# Side-chain swaps in a minibinder for a Pantoea TolA domain

A histidine on one of the target's helices lies where the binder's third helix and its tail both come to rest. The target is a cell envelope integrity TolA C-terminal domain-containing protein from Pantoea, and the binder is a 69-residue minibinder. Every structure and every change in binding described here is computed, not measured.

Target sequence: MKKLIGVLFVMALAGCQAHSVSGSPAASQTSIHPANDADYHRSAAMAVQSEFYDADSYKGRTCNLQLHQVSGQMPDSINTVGGDPALCTAAIEAIKKAIEHGRYPVKPSSPDSKLTESIPMVISPH

Starting binder: PDYRELLRELIREVENSEDFSDEEKENIKSAIRRILREYDSPEALQYYYFLAKSYVEMPGGFVKFPLPQ

Structure prediction before any mutation:
Amino acid sequence: MKKLIGVLFVMALAGCQAHSVSGSPAASQTSIHPANDADYHRSAAMAVQSEFYDADSYKGRTCNLQLHQVSGQMPDSINTVGGDPALCTAAIEAIKKAIEHGRYPVKPSSPDSKLTESIPMVISPH
Amino acid sequence: PDYRELLRELIREVENSEDFSDEEKENIKSAIRRILREYDSPEALQYYYFLAKSYVEMPGGFVKFPLPQ
Repeated sequence: MKKLIGVLFVMALAGCQAHSVSGSPAASQTSIHPANDADYHRSAAMAVQSEFYDADSYKGRTCNLQLHQVSGQMPDSINTVGGDPALCTAAIEAIKKAIEHGRYPVKPSSPDSKLTESIPMVISPH
Repeated sequence: PDYRELLRELIREVENSEDFSDEEKENIKSAIRRILREYDSPEALQYYYFLAKSYVEMPGGFVKFPLPQ
């Protein structure tokens, strides 16, 4: 009975296709593209705060940072300007984690890129 | 968009907010008034409007982007 063998081969091929559907790697493209600078500042602050799980140990301390970030890109430098050295180290690590995890936002387009590329940031756990 | 008027509206929004202490309200309003006094370019006013707007939208955070002095 030649028809039974042909049907089995066709079903096996269909089975292989069905198996691959749920195996597609969902691209966790986690780049966050804020619509404007307000959305950028909010997303950046939330991203850093979410990676800063020991912030309570720095209560009452302050860290001043300067980031450089070109529109459409991640930050390319993070410099300490002042404040508590241990808090600043922890804050820089939280920023790096946010970037690694895709939580830190891309900088939106700005009409005056020179005004917006140098970004002061203050960390003040409470 | 008229960013000067938008900045003036933010001052009124801050005055009416229940999310800020009186000290925080005065600090934010003072910074917005400084922006209005010191900047004329549409690009600078747009940038500082969105920066100030982020303060109004995030009253409780410990990571902040400072307003100009």

That histidine is the target's His41. Each trial makes one or two swaps in the baseline, the best design so far, which is initially the starting binder.

## F50I

Binder Phe50, in helix 3, rests against the target's Asn36, Asp37 and Ala38. Is the F50I variant better, worse or a tie?

It is predicted to be worse, and the baseline stays. No reliable pose emerges, so the cause is unclear, although isoleucine's branching near the backbone may suit this spot poorly.

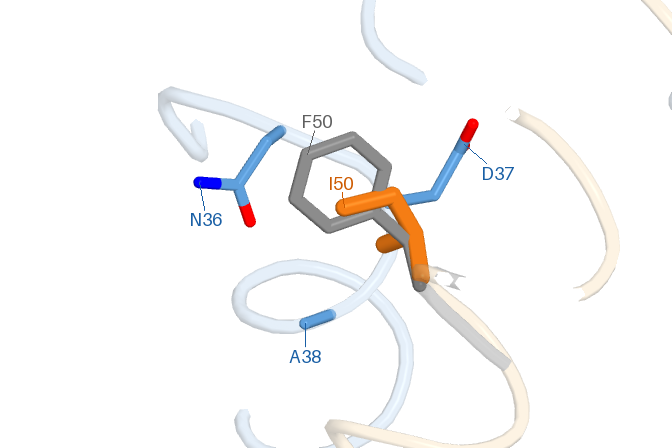
F50I is laid onto the earlier pose beside target Asn36, Asp37 and Ala38, with the old side chain gray, the new one orange and target residues blue. Each close-up shows one of several predicted models, with close polar atoms joined by dashes; the discussion ignores those that don't recur across predictions.

## F62I and K64I

In the binder's tail, Phe62 contacts target Gln49, Phe52, Ala55, Ile123 and Pro125, and its backbone hydrogen-bonds to Gln49 and Ser124. Lys64 pairs its backbone with target Val122. Are F62I and K64I together favourable or unfavourable?

They are predicted to be strongly unfavourable and are dropped. The variant cannot be placed with confidence. Losing the ring may leave a hydrophobic patch underfilled, but either swap could be responsible.

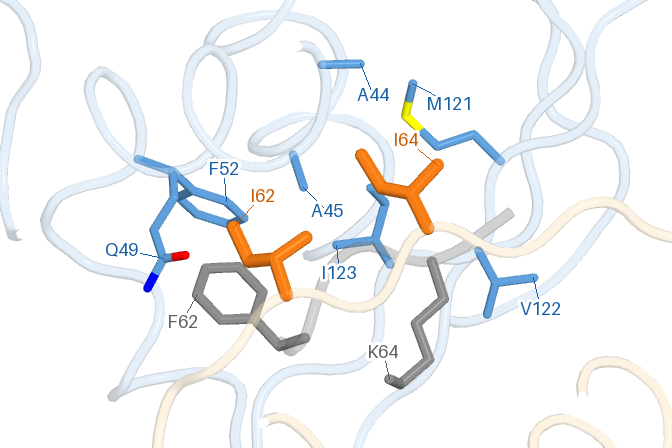
F62I and K64I appear with target residues including Gln49, Phe52, Val122 and Ile123.

## S54I and F65Y

Binder Ser54, in helix 3, touches target His41. The tail's Phe65 lies against target His41, Ala44, Ala45, Ile119 and Met121. Would S54I with F65Y be a gain or a loss?

A predicted loss, so neither is kept. The pose is uncertain. Tyrosine may push a hydroxyl into mostly nonpolar surroundings, or isoleucine may be too bulky at position 54.

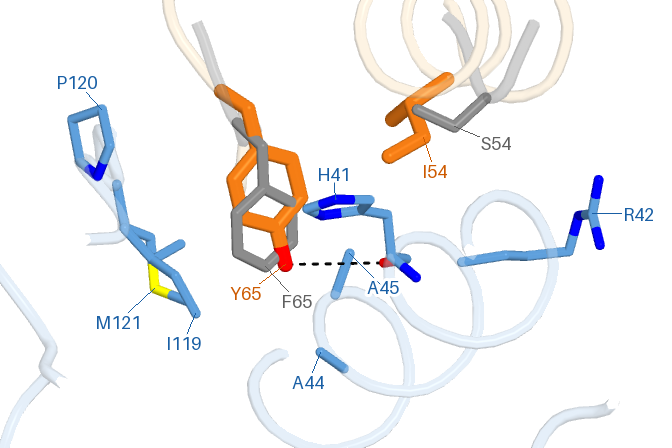
S54I and F65Y appear near target His41, Ala44, Ala45, Ile119 and Met121.

## Y47M and M58A

On binder helix 3, Tyr47 meets target Asp37, Leu115 and Thr116, while Met58 meets target Arg42 and Ala45. Do Y47M and M58A strengthen binding?

No, predicted binding gets weaker, and the baseline holds. There is no dependable pose to inspect. Both swaps trim side chains at the interface, so lost packing is a plausible cause.

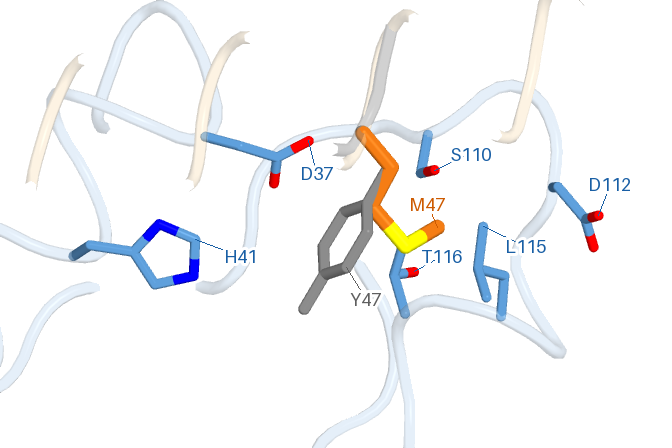
Y47M is laid onto the earlier pose near target Asp37, His41, Leu115 and Thr116.

## L51I and K64A

Binder Leu51, in helix 3, leans on target His41, and Lys64 makes its backbone bond to target Val122. Does L51I with K64A come out better, worse or tied?

Far worse in the prediction, and both are discarded. How the variant sits is unresolved. Alanine can still make a backbone bond, so the old contacts alone do not explain so large a drop.

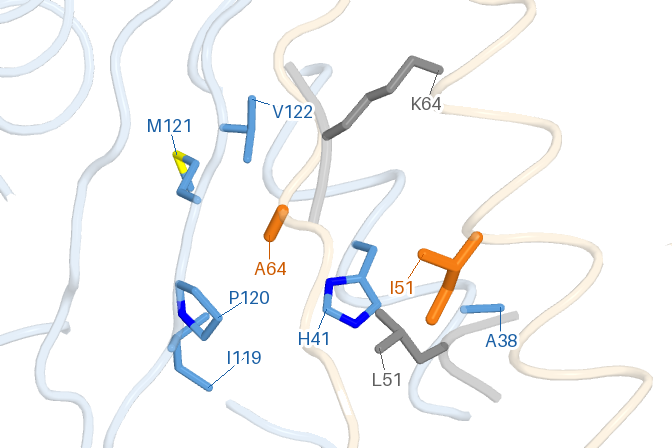
L51I and K64A appear with target residues including His41, Met121 and Val122.

## L51Q

Here only the binder leucine against target His41 changes. Is L51Q favourable or unfavourable?

It is computed to be unfavourable, so leucine stays. Although no trustworthy pose results, this single swap suggests that leucine's nonpolar shape suits the histidine better than a polar amide does.

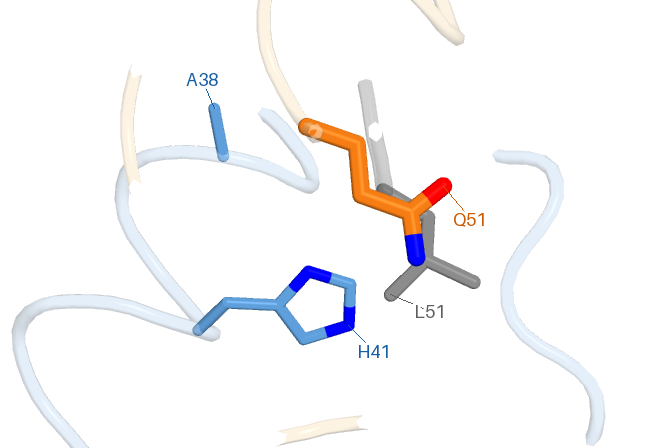
L51Q is shown beside target Ala38 and His41.

## F62Y and F65I

Binder Phe62 occupies the patch around target Phe52 and Pro125, and Phe65 lies between target His41 and Met121. Would F62Y with F65I be a gain or a loss?

Neither one. Predicted binding is about the same, and the baseline is retained. Tyr62 keeps the backbone bonds but leaves target Phe52. Ile65 contacts target Tyr40, His41 and Ile119 and hydrogen-bonds to His41 through its backbone, while giving up Ala44, Ala45 and Met121.

Binder Gly60 also gains a backbone bond to target His126, and helix 3 loses some contact around target Pro111, Leu115 and Thr116. These changes may roughly cancel.

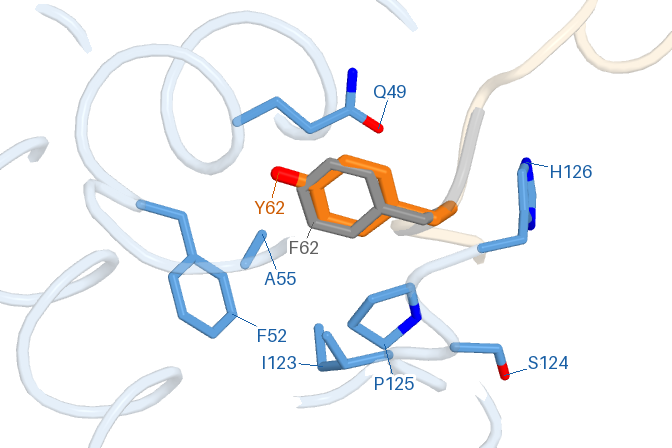
F62Y is shown among target residues including Gln49, Phe52, Ile123 and Pro125.

## E57L and M58I

In binder helix 3, Glu57 forms a salt bridge with target Arg42, and Met58 rests on Arg42 and Ala45. Do E57L and M58I strengthen binding?

No, binding is expected to weaken, and the pair is set aside. The arrangement is uncertain, but leucine cannot make a salt bridge. That is a likely cost, though it cannot be separated from the effect of M58I.

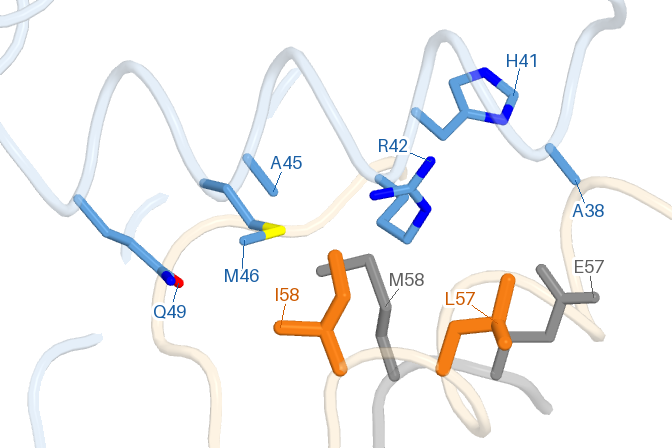
E57L and M58I appear near target His41, Arg42, Ala45 and Met46.

## G60V and F62Y

Binder Gly60, in the loop after helix 3, has no steady target contact, while Phe62 sits against target Gln49, Phe52 and Pro125. Is G60V with F62Y better, worse or a tie?

The prediction is worse, with no settled pose, so the baseline stands. Tyr62 was tolerated alongside Ile65, which casts suspicion on G60V. Glycine may allow a bend that valine resists.

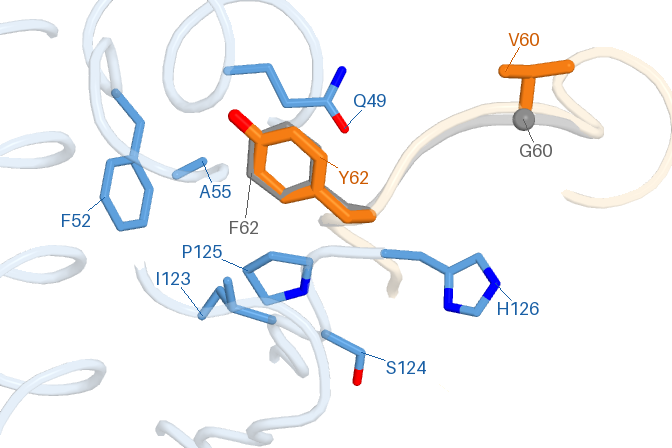
G60V and F62Y appear near target Gln49, Phe52, Pro125 and His126.

## Q46G and P66I

Binder Gln46, in helix 3, makes no lasting target contact. The tail's Pro66 lies on the target strand at Pro120, Met121 and Val122. Are Q46G and P66I favourable or unfavourable?

They are modelled as very unfavourable and go no further. No convincing pose is found. Glycine may loosen the helix, and removing proline may loosen the tail.

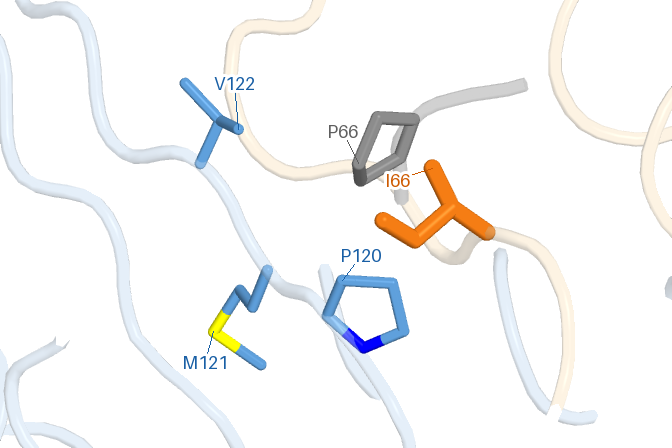
P66I is laid onto the earlier pose beside target Pro120, Met121 and Val122.

## E43K and L51A

In binder helix 3, Glu43 touches target Pro111 and Leu51 touches target His41. Would E43K with L51A be a gain or a loss?

A computed loss, leaving the baseline unchanged and the variant's pose in doubt. Alanine probably covers His41 poorly, in keeping with the other replacements of Leu51, but the charge reversal may also contribute.

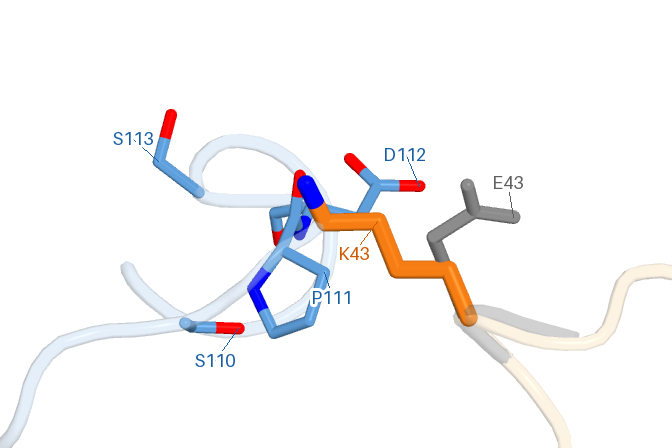
E43K is laid onto the earlier pose near target Ser110, Pro111, Asp112 and Ser113.

## F50D and S54V

Binder Phe50 covers target Asn36, Asp37 and Ala38, and Ser54 touches His41 one helical turn along. Do F50D and S54V strengthen binding?

Yes, predicted binding is stronger, and this becomes the baseline. Val54 reaches target Ala38 and Arg42 as well as His41. Asp50 contacts target Asp37 and Ala38, putting like charges close together. Valine's broader packing may outweigh that repulsion, but neither swap is tested alone.

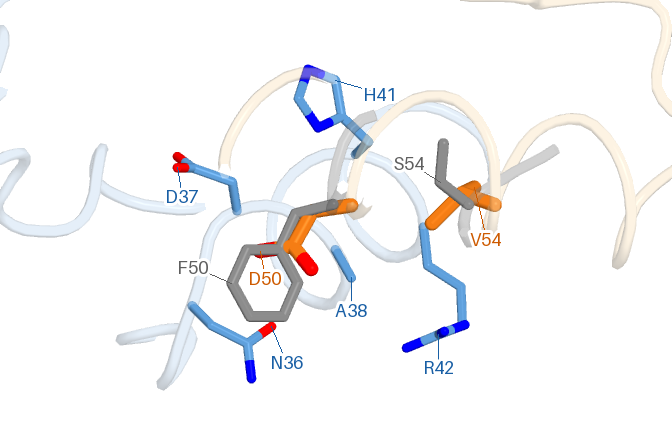
F50D and S54V appear with target Asn36, Asp37, Ala38, His41 and Arg42.

## V54T and F62I

Binder Val54 now sits against target Ala38, His41 and Arg42, and Phe62 still fills the patch by target Phe52. Is V54T with F62I better, worse or a tie?

It is predicted to be far worse and is not kept. Thr54 only grazes Ala38 and His41. Ile62 retains the backbone bonds but loses target Phe52, Ala55 and Ile123. Binder Tyr48 also leaves target Leu115, and Asp50 leaves Asp37. Thinner packing at both swapped positions probably explains the drop.

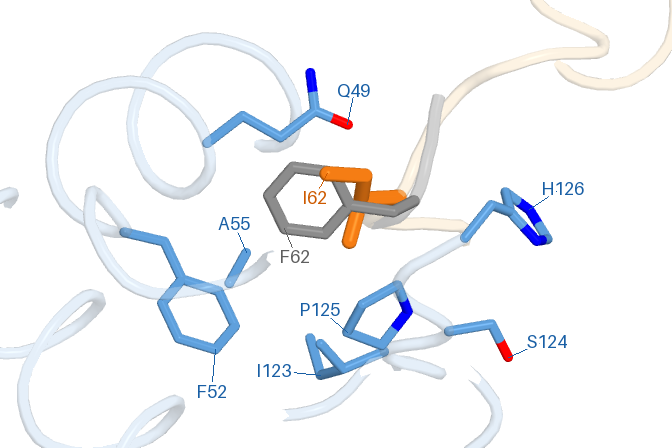
F62I is shown among target residues including Gln49, Phe52, Ala55 and Ile123.

## E23A and A31S

Binder Glu23 and Ala31 lie in helix 2, and neither has a steady contact with the target. Are E23A and A31S favourable or unfavourable?

The pair is predicted to be favourable and joins the baseline. The new residues make no steady contact either, so the interface offers no explanation. An effect on the binder's own fold is possible.

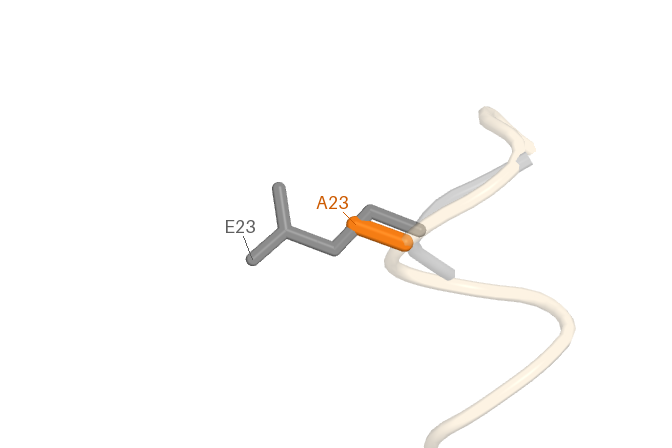
E23A is shown with no target residue close enough to draw.

## V63I

The tail's Val63 nestles among target Ala45, Val48, Gln49, Met121 and Ile123, with a backbone bond to Gln49. Would V63I be a gain or a loss?

A large predicted loss, so valine stays. Ile63 has the same partners and the same bond, so the contacts do not reveal why. The pocket may simply be too tight for an extra carbon.

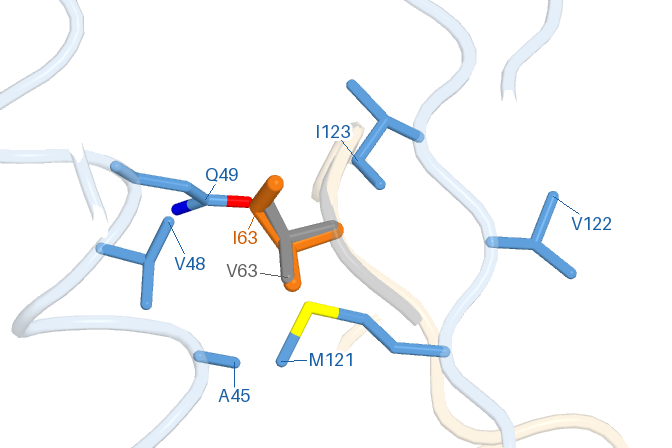
V63I is shown among target Ala45, Val48, Gln49, Met121, Val122 and Ile123.

## A44D

The binder's Ala44, in helix 3, just brushes target Leu115. Does A44D strengthen binding?

No, predicted binding stays about the same, and the swap is not adopted. Asp44 forms a salt bridge with target Lys114. Binder Tyr47 gains a hydrogen bond to target Asp37 and contact with Lys114, while losing packing against His41 and Leu115. Binder Leu51 reaches Asp37, and Glu43 leaves target Pro111. The salt bridge may add little because both charges give up contact with water to form it.

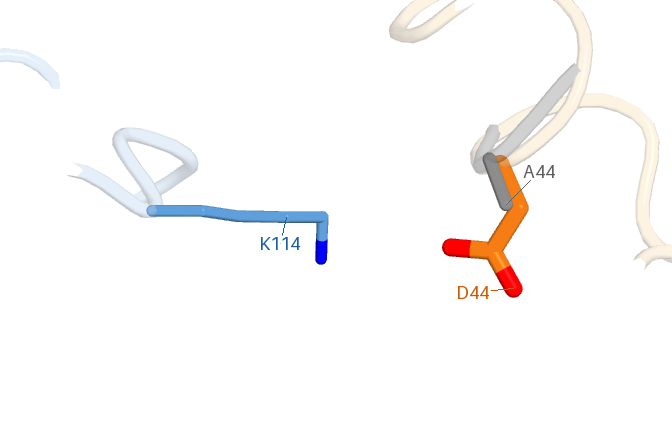
A44D is shown beside target Lys114, with the old binder laid onto the new pose.

## P59A

Binder Pro59, just past helix 3, has no stable target contact. Is the P59A variant better, worse or a tie?

It is predicted to be better and becomes the baseline. Ala59 lightly touches target His126. Binder Tyr47, Leu51 and Glu43 shift their contacts as they did with A44D, which was neutral, so those shifts are unlikely to be the whole reason. Freeing the backbone from proline's ring may help the tail settle.

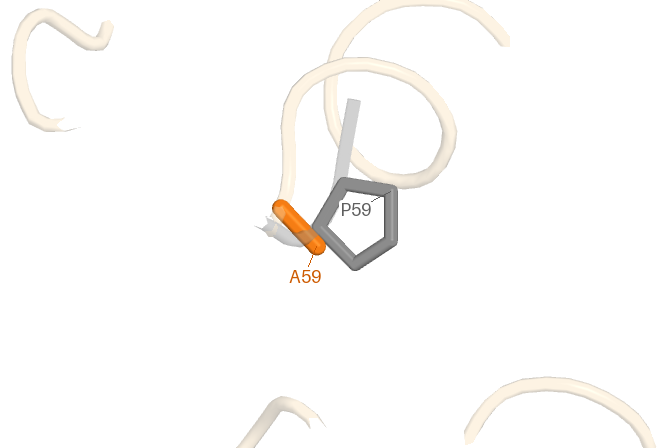
P59A is shown with no target residue close enough to draw.

## The resulting design

The best design carries E23A, A31S, F50D, S54V and P59A. It is predicted to bind far better than the starting binder, and its interface is modelled with confidence.

Final binder: PDYRELLRELIREVENSEDFSDAEKENIKSSIRRILREYDSPEALQYYYDLAKVYVEMAGGFVKFPLPQ

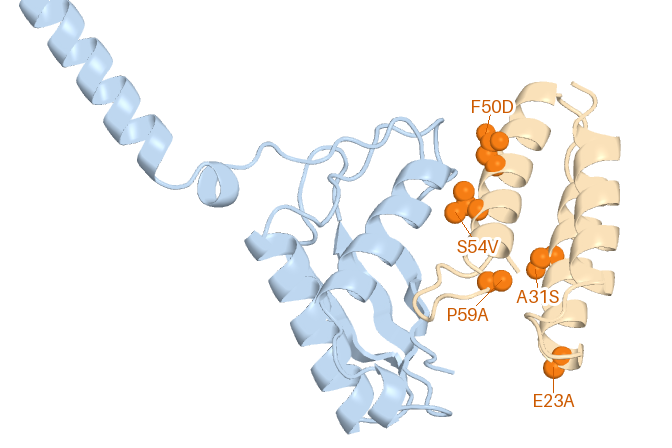
The final complex shows the target in pale blue, the binder in pale orange and the side chains changed from the start as orange spheres.

## What this target wants

The predictions favor a hydrophobic tail whose backbone bonds to target Gln49, Val122 and Ser124. Binder position 62 appears to need an aromatic ring, and position 63 prefers valine to isoleucine. Phe65 covers the surface from target His41 to Met121, though isoleucine is tolerated there together with Tyr62. Lys64 and Pro66 lie along the target strand and are best retained, on the evidence of paired swaps.

On helix 3, the favored design sets Tyr47 against target Asp37 and Lys114, nonpolar Leu51 and Val54 around target Ala38, and an acidic Glu57 opposite target Arg42. Position 50 need not be aromatic, and alanine is preferred to proline at 59.

The predictions argue against enlarging Val63, making position 51 polar or putting isoleucine at 50. Less certainly, they discourage losing the ring at 62, the glycine at 60 or the charge at 57.